Researcher: The target is the bacterial acyl-CoA thioester hydrolase YciA: MTDANTIHPRGTMILRTLAMPADTNPNGDIFGGWIMAQMDIAGGIMAKEIATGRIVTVAVNGMKFIRPVRVGDVVCCYGEVVKVGKTSITLHLQVWIKPLWQSSDTALRWQVTEADFTYVAIDDNGNKCLLEIAADIHLPPAGAS

The starting minibinder is: DEEFKKALHDRLDFLLDGDVVLLTKEKIAFFIFLFQERYYGKPTKKSYRSEPDGDETTFIFKYDNDKDSFEVRLRLDPDGDFDLDFERKKKN

The two are predicted to dock like this:
């Protein structure tokens, strides 16, 4: 393990929220489904910045729950583009927390979750269609894989 | 008290800073009260209200324990800027 301050989130911060008592499961832990929902919201925001049309989530791959989330933790979702296809966008998303009870002037954040989320473009009828990329977006080369 | 105000300000600055912050009035109140509980112990009474003023919103958080009454005022701009005031009164 490296120093805690040398490990940083991958990608850019997309959203920030707070883990609430209502988001706990019957055992009192923050519900993993709630965390996945925050990731999907964050991924949708980033994907909509890339695509100019309607998108929907179609796959979640490699989901890892690394650490628990507690009520009162500040939950931060980070993302970066992994792959852009003709009709799809795959993002690597990570969830990190900043616990309430630590000093606010420390850089201590803890990774709690990661996964790859894939979104596809859809038309007005709900059918898969070609991605229309927003101007000024830098993307990985298409079709190389 | 200055330690509390400074610490709360720093945490709010992190929490409220940013483009997409999914926070309701309820979440903000929960955060403030949780932070007060850490510094001043369990409440005997707590409440909050908000007062819109144009594009700004002022939150007033009242928190009592056995010894003191506390008030936090948070004025929040649409741009994410805020001002924080704190008052503590002894109950005898």
């Amino acid at each position: 393990m490296t120093d805690a301050n040398t490990i940083h989130p991958r990608g850019t911060m997309i959203l920030r929220t707070l883990a609430m008592p209502a988001d706990t499961n019957p055992n009192g832990d923050i519900f993993g489904g709630w965390i996945m929902a925050q990731m999907d919201i964050a991924g949708g925001i980033m994907a909509k910045e890339i695509a100019t049309g309607r998108i929907v989530t179609v796959a979640v791959n490699g989901m890892k729950f690394i650490r628990p989330v507690r009520v009162g933790d500040v939950v931060c979702c980070y993302g970066e583009v992994v792959k852009v296809g003709k009709t799809s966008i795959t993002l690597h998303l990570q969830v990190w927390i900043k616990p309430l009870w630590q000093s606010s002037d420390t850089a201590l954040r803890w990774q709690v979750t990661e996964a790859d989320f894939t979104y596809v473009a859809i038309d007005d009828n709900g059918n898969k269609c070609l991605l229309e990329i927003a101007a000024d977006i830098h993307l990985p080369p298409a079709g190389a894989s | 008290d200055e330690e509390f105000k400074k610490a709360l300000h720093d945490r709010l600055d992190f929490l409220l800073d940013g483009d997409v912050v999914l926070l309701t009035k309820e979440k903000i109140a929960f955060f403030i009260f949780l932070f007060q509980e850490r510094y001043y112990g369990k409440p005997t009474k707590k409440s909050y209200r908000s007062e819109p003023d144009g594009d700004e919103t002022t939150f007033i958080f009242k928190y009592d324990n056995d010894k003191d009454s506390f008030e936090v005022r948070l004025r929040l701009d649409p741009d994410g800027d805020f001002d924080l005031d704190f008052e503590r009164k002894k109950k005898n």

Modeller: However plausible they seem, all the structures and binding effects here are computed, not measured.

Researcher: What does Val20→Gly + Glu71→Lys do to the binder? Val20, in a loop, touches target Leu15 and Ile45 and pairs backbones with Arg16. Binder Glu71 has no lasting contact.

Modeller: The mutant ranks higher and becomes the baseline. Gly20 keeps only the backbone pairing, and Lys71 stays unengaged. New hydrogen bonds join the binder's Asp19 backbone to target Arg16, and binder Lys27 to the target's Leu18 backbone. Glycine may let the loop settle closer, though neither mutation is tested alone.

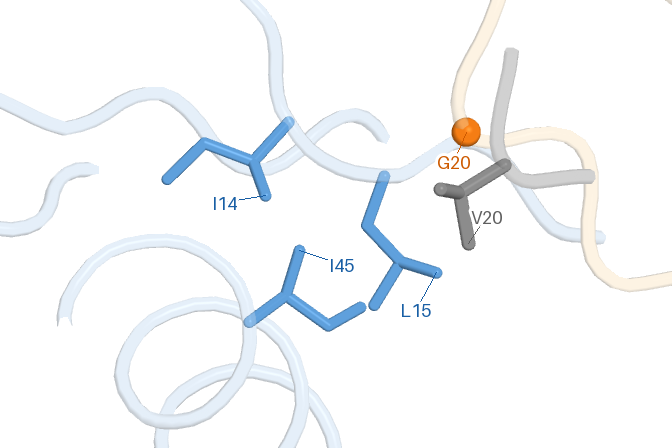
Val20→Gly, with the old side chain gray, the new residue orange, and target Ile14, Leu15 and Ile45 blue. Each close-up shows one of several predicted models, with close polar atoms joined by dashes; the description keeps to bonds found in a majority of the models.

Researcher: And Arg11→Tyr + Phe14→Ile + Leu23→Tyr + Leu34→Trp? On the target, Arg11 meets Leu100 and Gln102, Phe14 covers Val74, Cys76 and Lys98, Leu23 touches Thr17, and Leu34 grazes Gly72 and Trp101.

Modeller: It ranks far lower and cannot be placed reliably, so contacts cannot explain the loss.

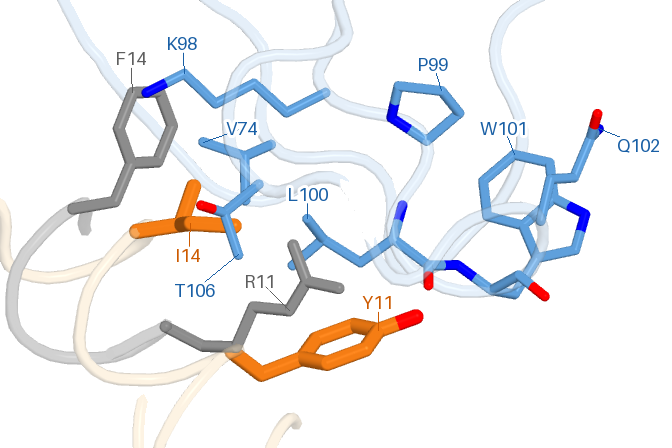
Arg11→Tyr + Phe14→Ile near target Val74, Lys98 and Leu100.

Researcher: What about Phe14→Met + Gly20→Leu + Leu22→Ile? Phe14 covers the target's Val74 patch, Gly20 and Leu22 pair with its Arg16 backbone, and Leu22 touches its Leu15.

Modeller: This is predicted to be damaging, so the baseline stays. The binding position is uncertain, but losing the ring or crowding the loop could be responsible.

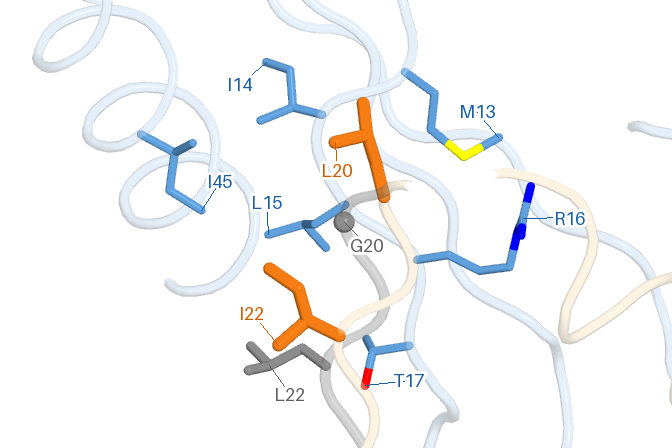
Gly20→Leu + Leu22→Ile beside target Leu15, Arg16 and Ile45.

Researcher: How does Ala7→Arg + Phe31→Tyr fare? Ala7 has no regular partner, while Phe31, in the second helix, rests against target Leu18 and Leu100.

Modeller: It is expected to be a stronger binder, and both mutations carry forward. Tyr31 keeps those contacts and adds target Val74, while Arg7 just brushes target Gln102. Binder Phe14 also reaches target Met13 and Arg109. The longer aromatic side chain may fill this hydrophobic patch better.

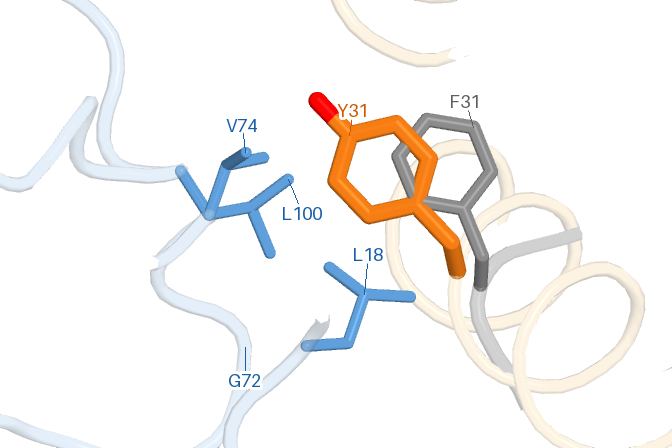
Phe31→Tyr among target Leu18, Val74 and Leu100.

Researcher: And Arg11→Ile + Phe14→Ala? In the first helix, Arg11 hydrogen-bonds to the target's Pro99 backbone, and Phe14 spans its Met13, Val74, Cys76, Lys98 and Arg109.

Modeller: That ranks far below the baseline, with no dependable placement. Presumably alanine cannot replace the ring's surface, nor isoleucine the hydrogen bond.

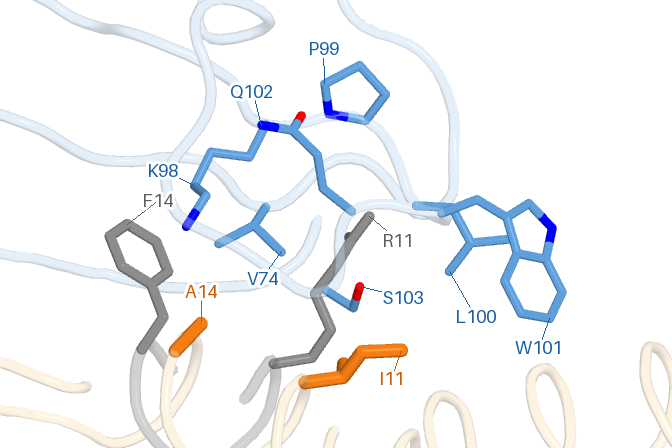
Arg11→Ile + Phe14→Ala near target Val74, Lys98 and Pro99.

Researcher: What of Asp17→Lys + Lys27→Gln + Phe35→Leu? Asp17's backbone bonds to target Arg16. Lys27 hydrogen-bonds to target Thr17 and Leu18 and lies against Leu18 and Met20. Phe35 skims target Leu100.

Modeller: The combination is predicted to be advantageous and becomes the baseline. Lys17 and Gln27 preserve the old contacts, and Leu35 sits more fully against target Leu100. Binder Arg11 gains a salt bridge to target Asp105, though binder Leu15 leaves target Leu18. Glutamine may help by supplying the same hydrogen bonds without a charge beside hydrophobic residues.

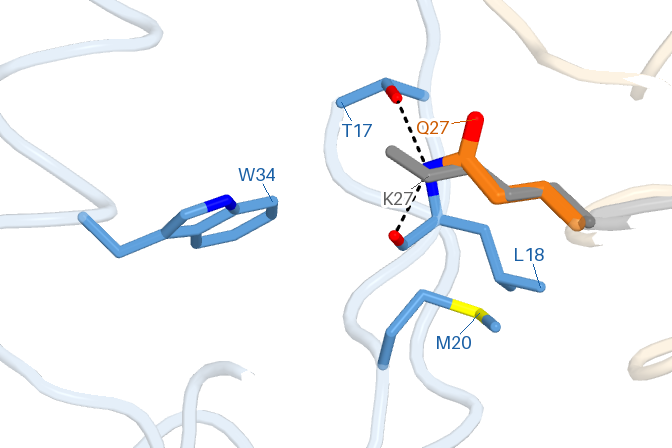
Lys27→Gln beside target Thr17, Leu18 and Met20.

Researcher: And Asp19→Pro + Leu22→Arg + Leu23→Val + Arg38→Lys? On the target, Asp19's backbone bonds to Arg16, Leu22 touches Leu15 and Ile41, Leu23 touches Thr17 and Leu18, and Arg38 bonds to Leu100's backbone.

Modeller: This ranks higher, and all four join the baseline. The loop keeps its backbone bonds, with Arg22 against target Leu15 and Val23 against target Thr17. Lys38 leans on target Trp101, and binder Val21 now meets target Arg16. Proline may stiffen the loop in its bound shape, but its share cannot be separated.

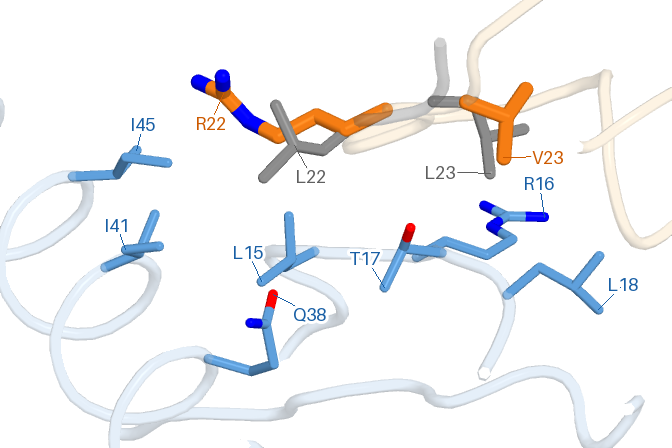
Leu22→Arg + Leu23→Val near target Leu15, Thr17 and Ile41.

Researcher: What happens with Gln27→Phe + Tyr31→Asn? Gln27 hydrogen-bonds to target Thr17 and Leu18, and Tyr31 bridges target Leu18, Val74 and Leu100.

Modeller: A much weaker binder is expected, with no trustworthy arrangement. Phenylalanine cannot make glutamine's hydrogen bonds, and asparagine is probably too small and polar to replace tyrosine.

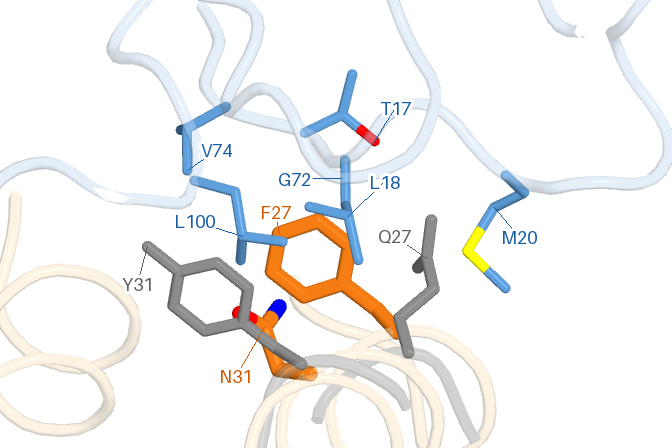
Gln27→Phe + Tyr31→Asn near target Thr17, Leu18 and Val74.

Researcher: And Leu15→Asn + Phe30→Glu? Binder Leu15 touches target Val74, and Phe30 covers target Met20, Pro21 and Val71.

Modeller: The mutant ranks lower. Asn15 shifts to target Leu18, and Glu30 loses target Val71. Binder Tyr31 also leaves target Val74, and binder Leu34 and Leu35 leave target Leu100. Polar groups on this hydrophobic face seem to loosen the neighbouring packing.

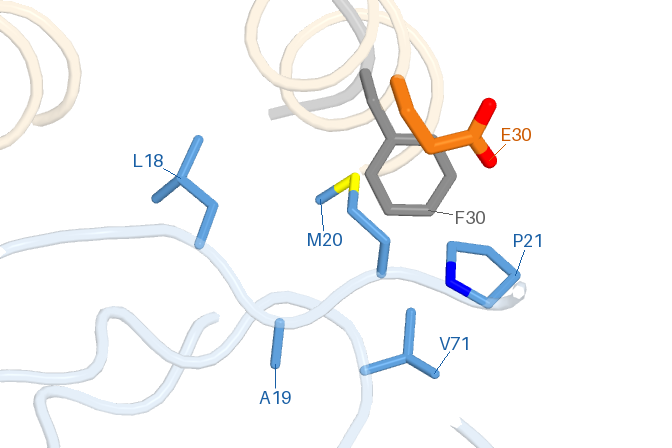
Phe30→Glu beside target Met20, Pro21 and Val71.

Researcher: What about Arg11→Tyr + Tyr39→Trp? Arg11 bonds to the target's Pro99 and Leu100 backbone and lies along Leu100. Tyr39 has no persistent contact.

Modeller: The pair is predicted to be tolerated, ranking about level, and is not kept. Tyr11 retains the Leu100 bond and touches target Lys98, Leu100 and Thr106, perhaps trading a hydrogen bond for packing. Trp39 finds no partner.

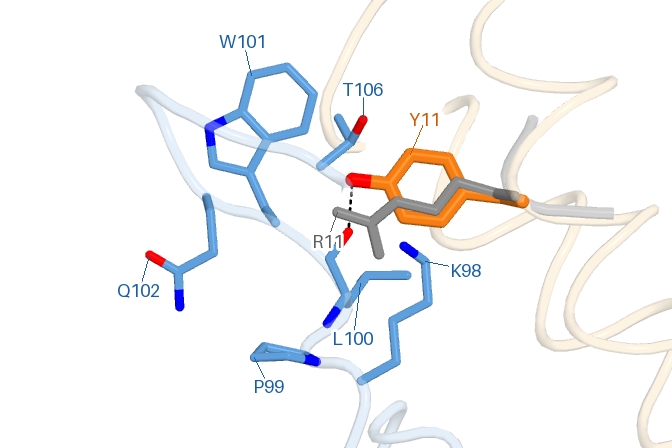
Arg11→Tyr near target Lys98, Leu100 and Thr106.

Researcher: And Arg7→Tyr + Phe14→Ile + Pro19→Trp + Gly20→Gln? Arg7 is currently unengaged, Phe14 covers target Val74, Cys76, Lys98 and Arg109, and both loop residues bond to target Arg16 through their backbones.

Modeller: It ranks far lower. Ile14 loses target Cys76 and Arg109, and Trp19 loses its bond. Gln20 stays paired and adds target Ile14, while Tyr7 grazes target Leu100. Those additions apparently cannot offset a smaller anchor and a disturbed loop.

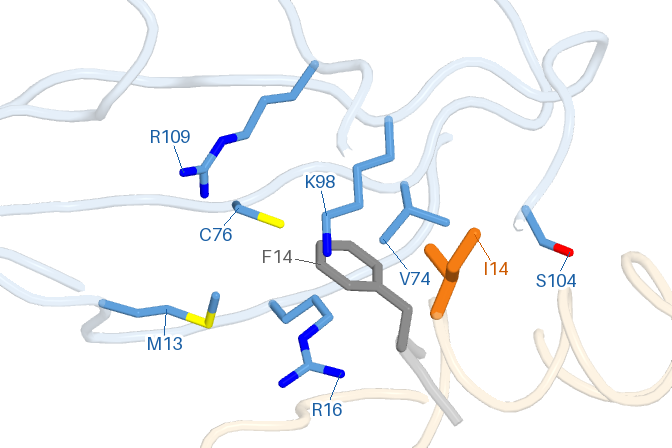
Phe14→Ile among target Val74, Cys76, Lys98 and Arg109.

Researcher: How about Gly18→Glu + Gln27→Glu + Tyr31→His + Tyr39→Val? Gly18 skims target Arg16, Gln27 and Tyr31 engage the patch around target Leu18, and Tyr39 is free.

Modeller: This is predicted to be severely damaging. Glu27 loses its hydrogen bonds, keeping only target Met20, and His31 keeps only target Leu18. Glu18 still skims Arg16, and Val39 meets target Trp101. One likely cause is that charged glutamate cannot donate a hydrogen bond to a backbone carbonyl.

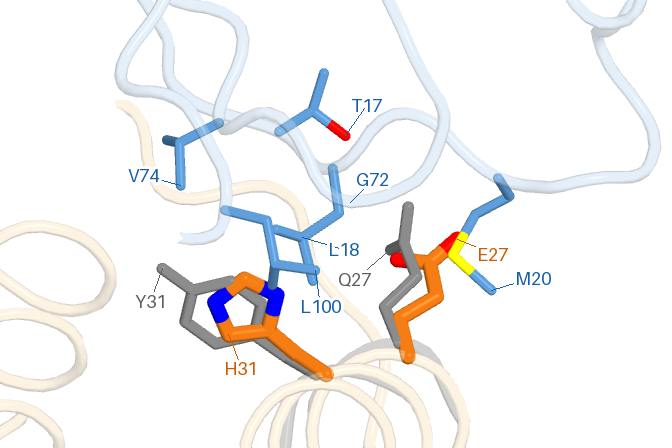
Gln27→Glu + Tyr31→His near target Thr17, Leu18 and Met20.

Researcher: And Arg7→Trp + Arg11→Asn + Leu15→Ala? Arg7 is free, Arg11 bonds to target Pro99 and Leu100, and binder Leu15 touches target Val74.

Modeller: It is expected to be a weaker binder. Trp7 reaches target Ser104 and Asn11 bonds instead to target Lys98, while Ala15 only brushes target Arg16, Leu18 and Val74. The shortened side chains probably lack the reach for the original contacts.

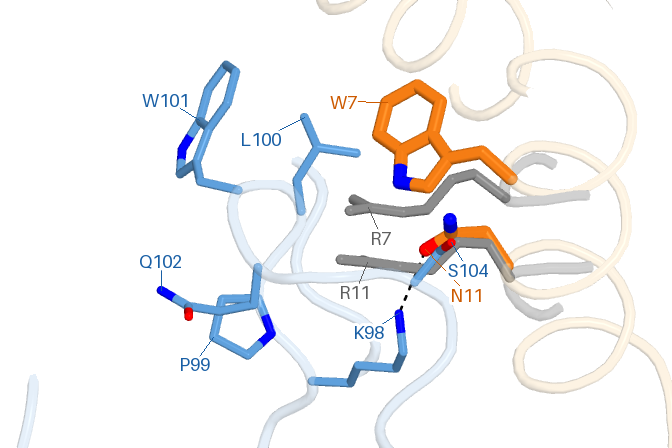
Arg7→Trp + Arg11→Asn near target Lys98, Leu100 and Ser104.

Researcher: What does Arg7→Leu + Arg22→Met do? Arg7 has no partner, while Arg22 touches target Leu15 and bonds through its backbone to target Arg16 and Thr17.

Modeller: The ranking is essentially unchanged, and the baseline stands. Leu7 stays free and Met22 reproduces the contacts, suggesting that neither charge is essential.

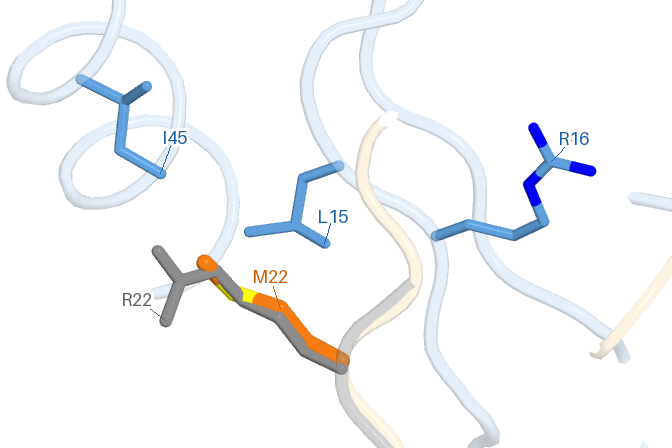
Arg22→Met beside target Leu15, Arg16 and Ile45.

Researcher: And Leu15→Asn + Lys17→Glu? Binder Leu15 meets target Val74, and Lys17's backbone bonds to target Arg16.

Modeller: That ranks far lower, and its placement is unresolved. Both mutants with Asn15 lose ground, hinting at a need for hydrophobicity there, although the charge reversal may contribute.

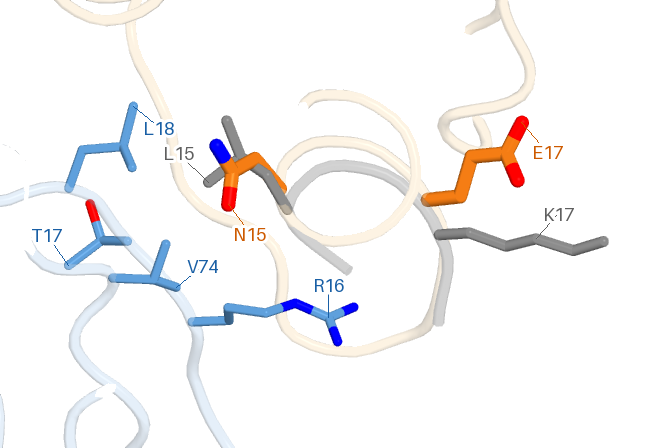
Leu15→Asn + Lys17→Glu near target Arg16, Leu18 and Val74.

Researcher: What of Lys17→Tyr + Gln27→Arg + Tyr31→Met + Leu35→Met? On the target, Lys17 bonds to Arg16, Gln27 bonds to Thr17 and Leu18, Tyr31 spans Leu18, Val74 and Leu100, and Leu35 touches Leu100.

Modeller: The prediction is a far weaker binder. Tyr17 and Met35 preserve their contacts, but Arg27 loses the Thr17 bond and the packing against Leu18, which Met31 hardly reaches. Losses at positions 27 and 31 probably outweigh binder Arg11's new bonds to target Gly72 and Lys98.

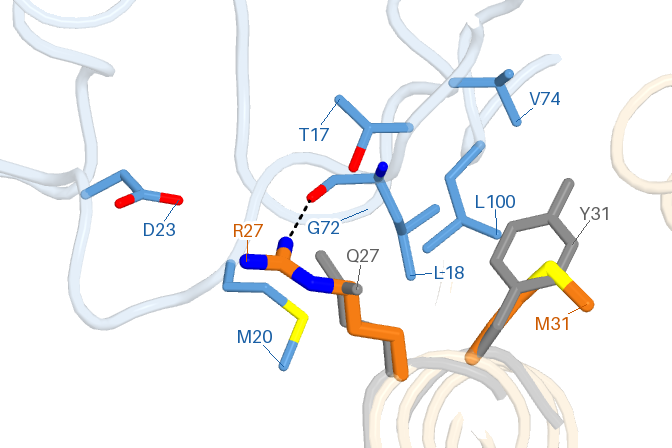
Gln27→Arg + Tyr31→Met near target Thr17, Leu18 and Leu100.

Researcher: And Arg22→Met + Tyr31→Gln? Arg22 rests on target Leu15, and Tyr31 on target Leu18, Val74 and Leu100.

Modeller: It ranks lower. Met22 adds target Ile41, but Gln31 retains only target Leu18. Since Met22 is tolerated in an earlier mutant, losing the tyrosine is the likelier cause.

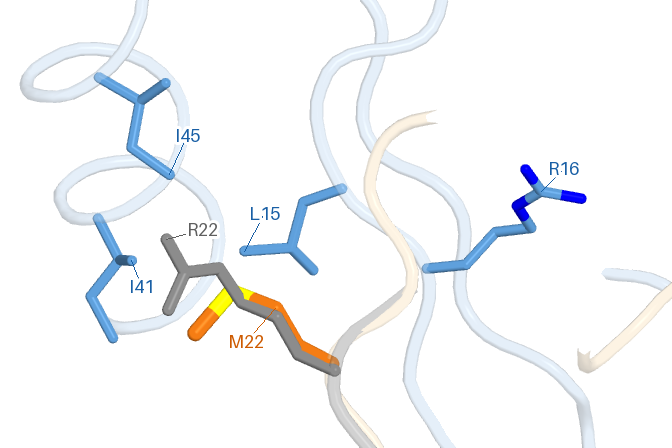
Arg22→Met beside target Leu15, Arg16 and Ile41.

Researcher: Which design is best overall?

Modeller: The baseline carrying Ala7→Arg + Asp17→Lys + Asp19→Pro + Val20→Gly + Leu22→Arg + Leu23→Val + Lys27→Gln + Phe31→Tyr + Phe35→Leu + Arg38→Lys + Glu71→Lys. It ranks far higher than the start, with a confidently predicted interface: DEEFKKRLHDRLDFLLKGPGVRVTKEQIAFYIFLLQEKYYGKPTKKSYRSEPDGDETTFIFKYDNDKDSFKVRLRLDPDGDFDLDFERKKKN

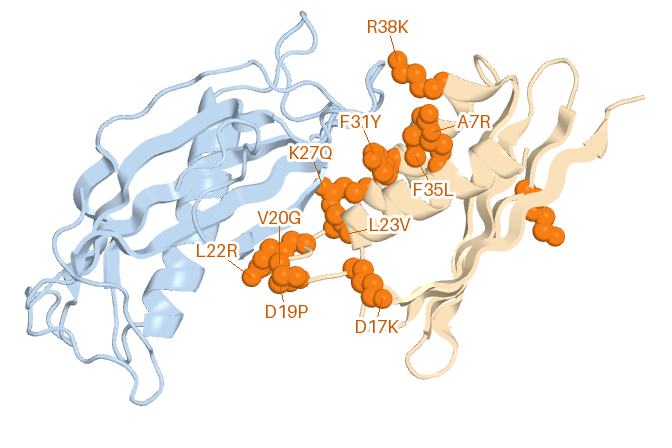
The final complex, with the target pale blue, the binder pale orange and the changed side chains as orange spheres.

Researcher: What does this target want from a binder?

Modeller: The predictions favor a binder loop, residues 17 to 23, whose backbone hydrogen-bonds to target Arg16 and Thr17. Proline at 19 and glycine at 20 suit it, while 22 accepts arginine or methionine.

On the helices, they favor hydrophobic side chains: Phe14 and Leu15 around target Val74, Phe30 over target Met20, Pro21 and Val71, Tyr31 across target Leu18, Val74 and Leu100, and Leu34 and Leu35 against target Leu100. Binder position 27 does best with neutral, hydrogen-bonding glutamine, and 11 with a long donor such as arginine or tyrosine.

They argue against removing the binder's large aromatics at 14, 30 or 31, small or polar residues at 15, bulk at 19 and 20, and phenylalanine, glutamate or arginine at 27. Because the mutations come in groups, each of these preferences remains an inference.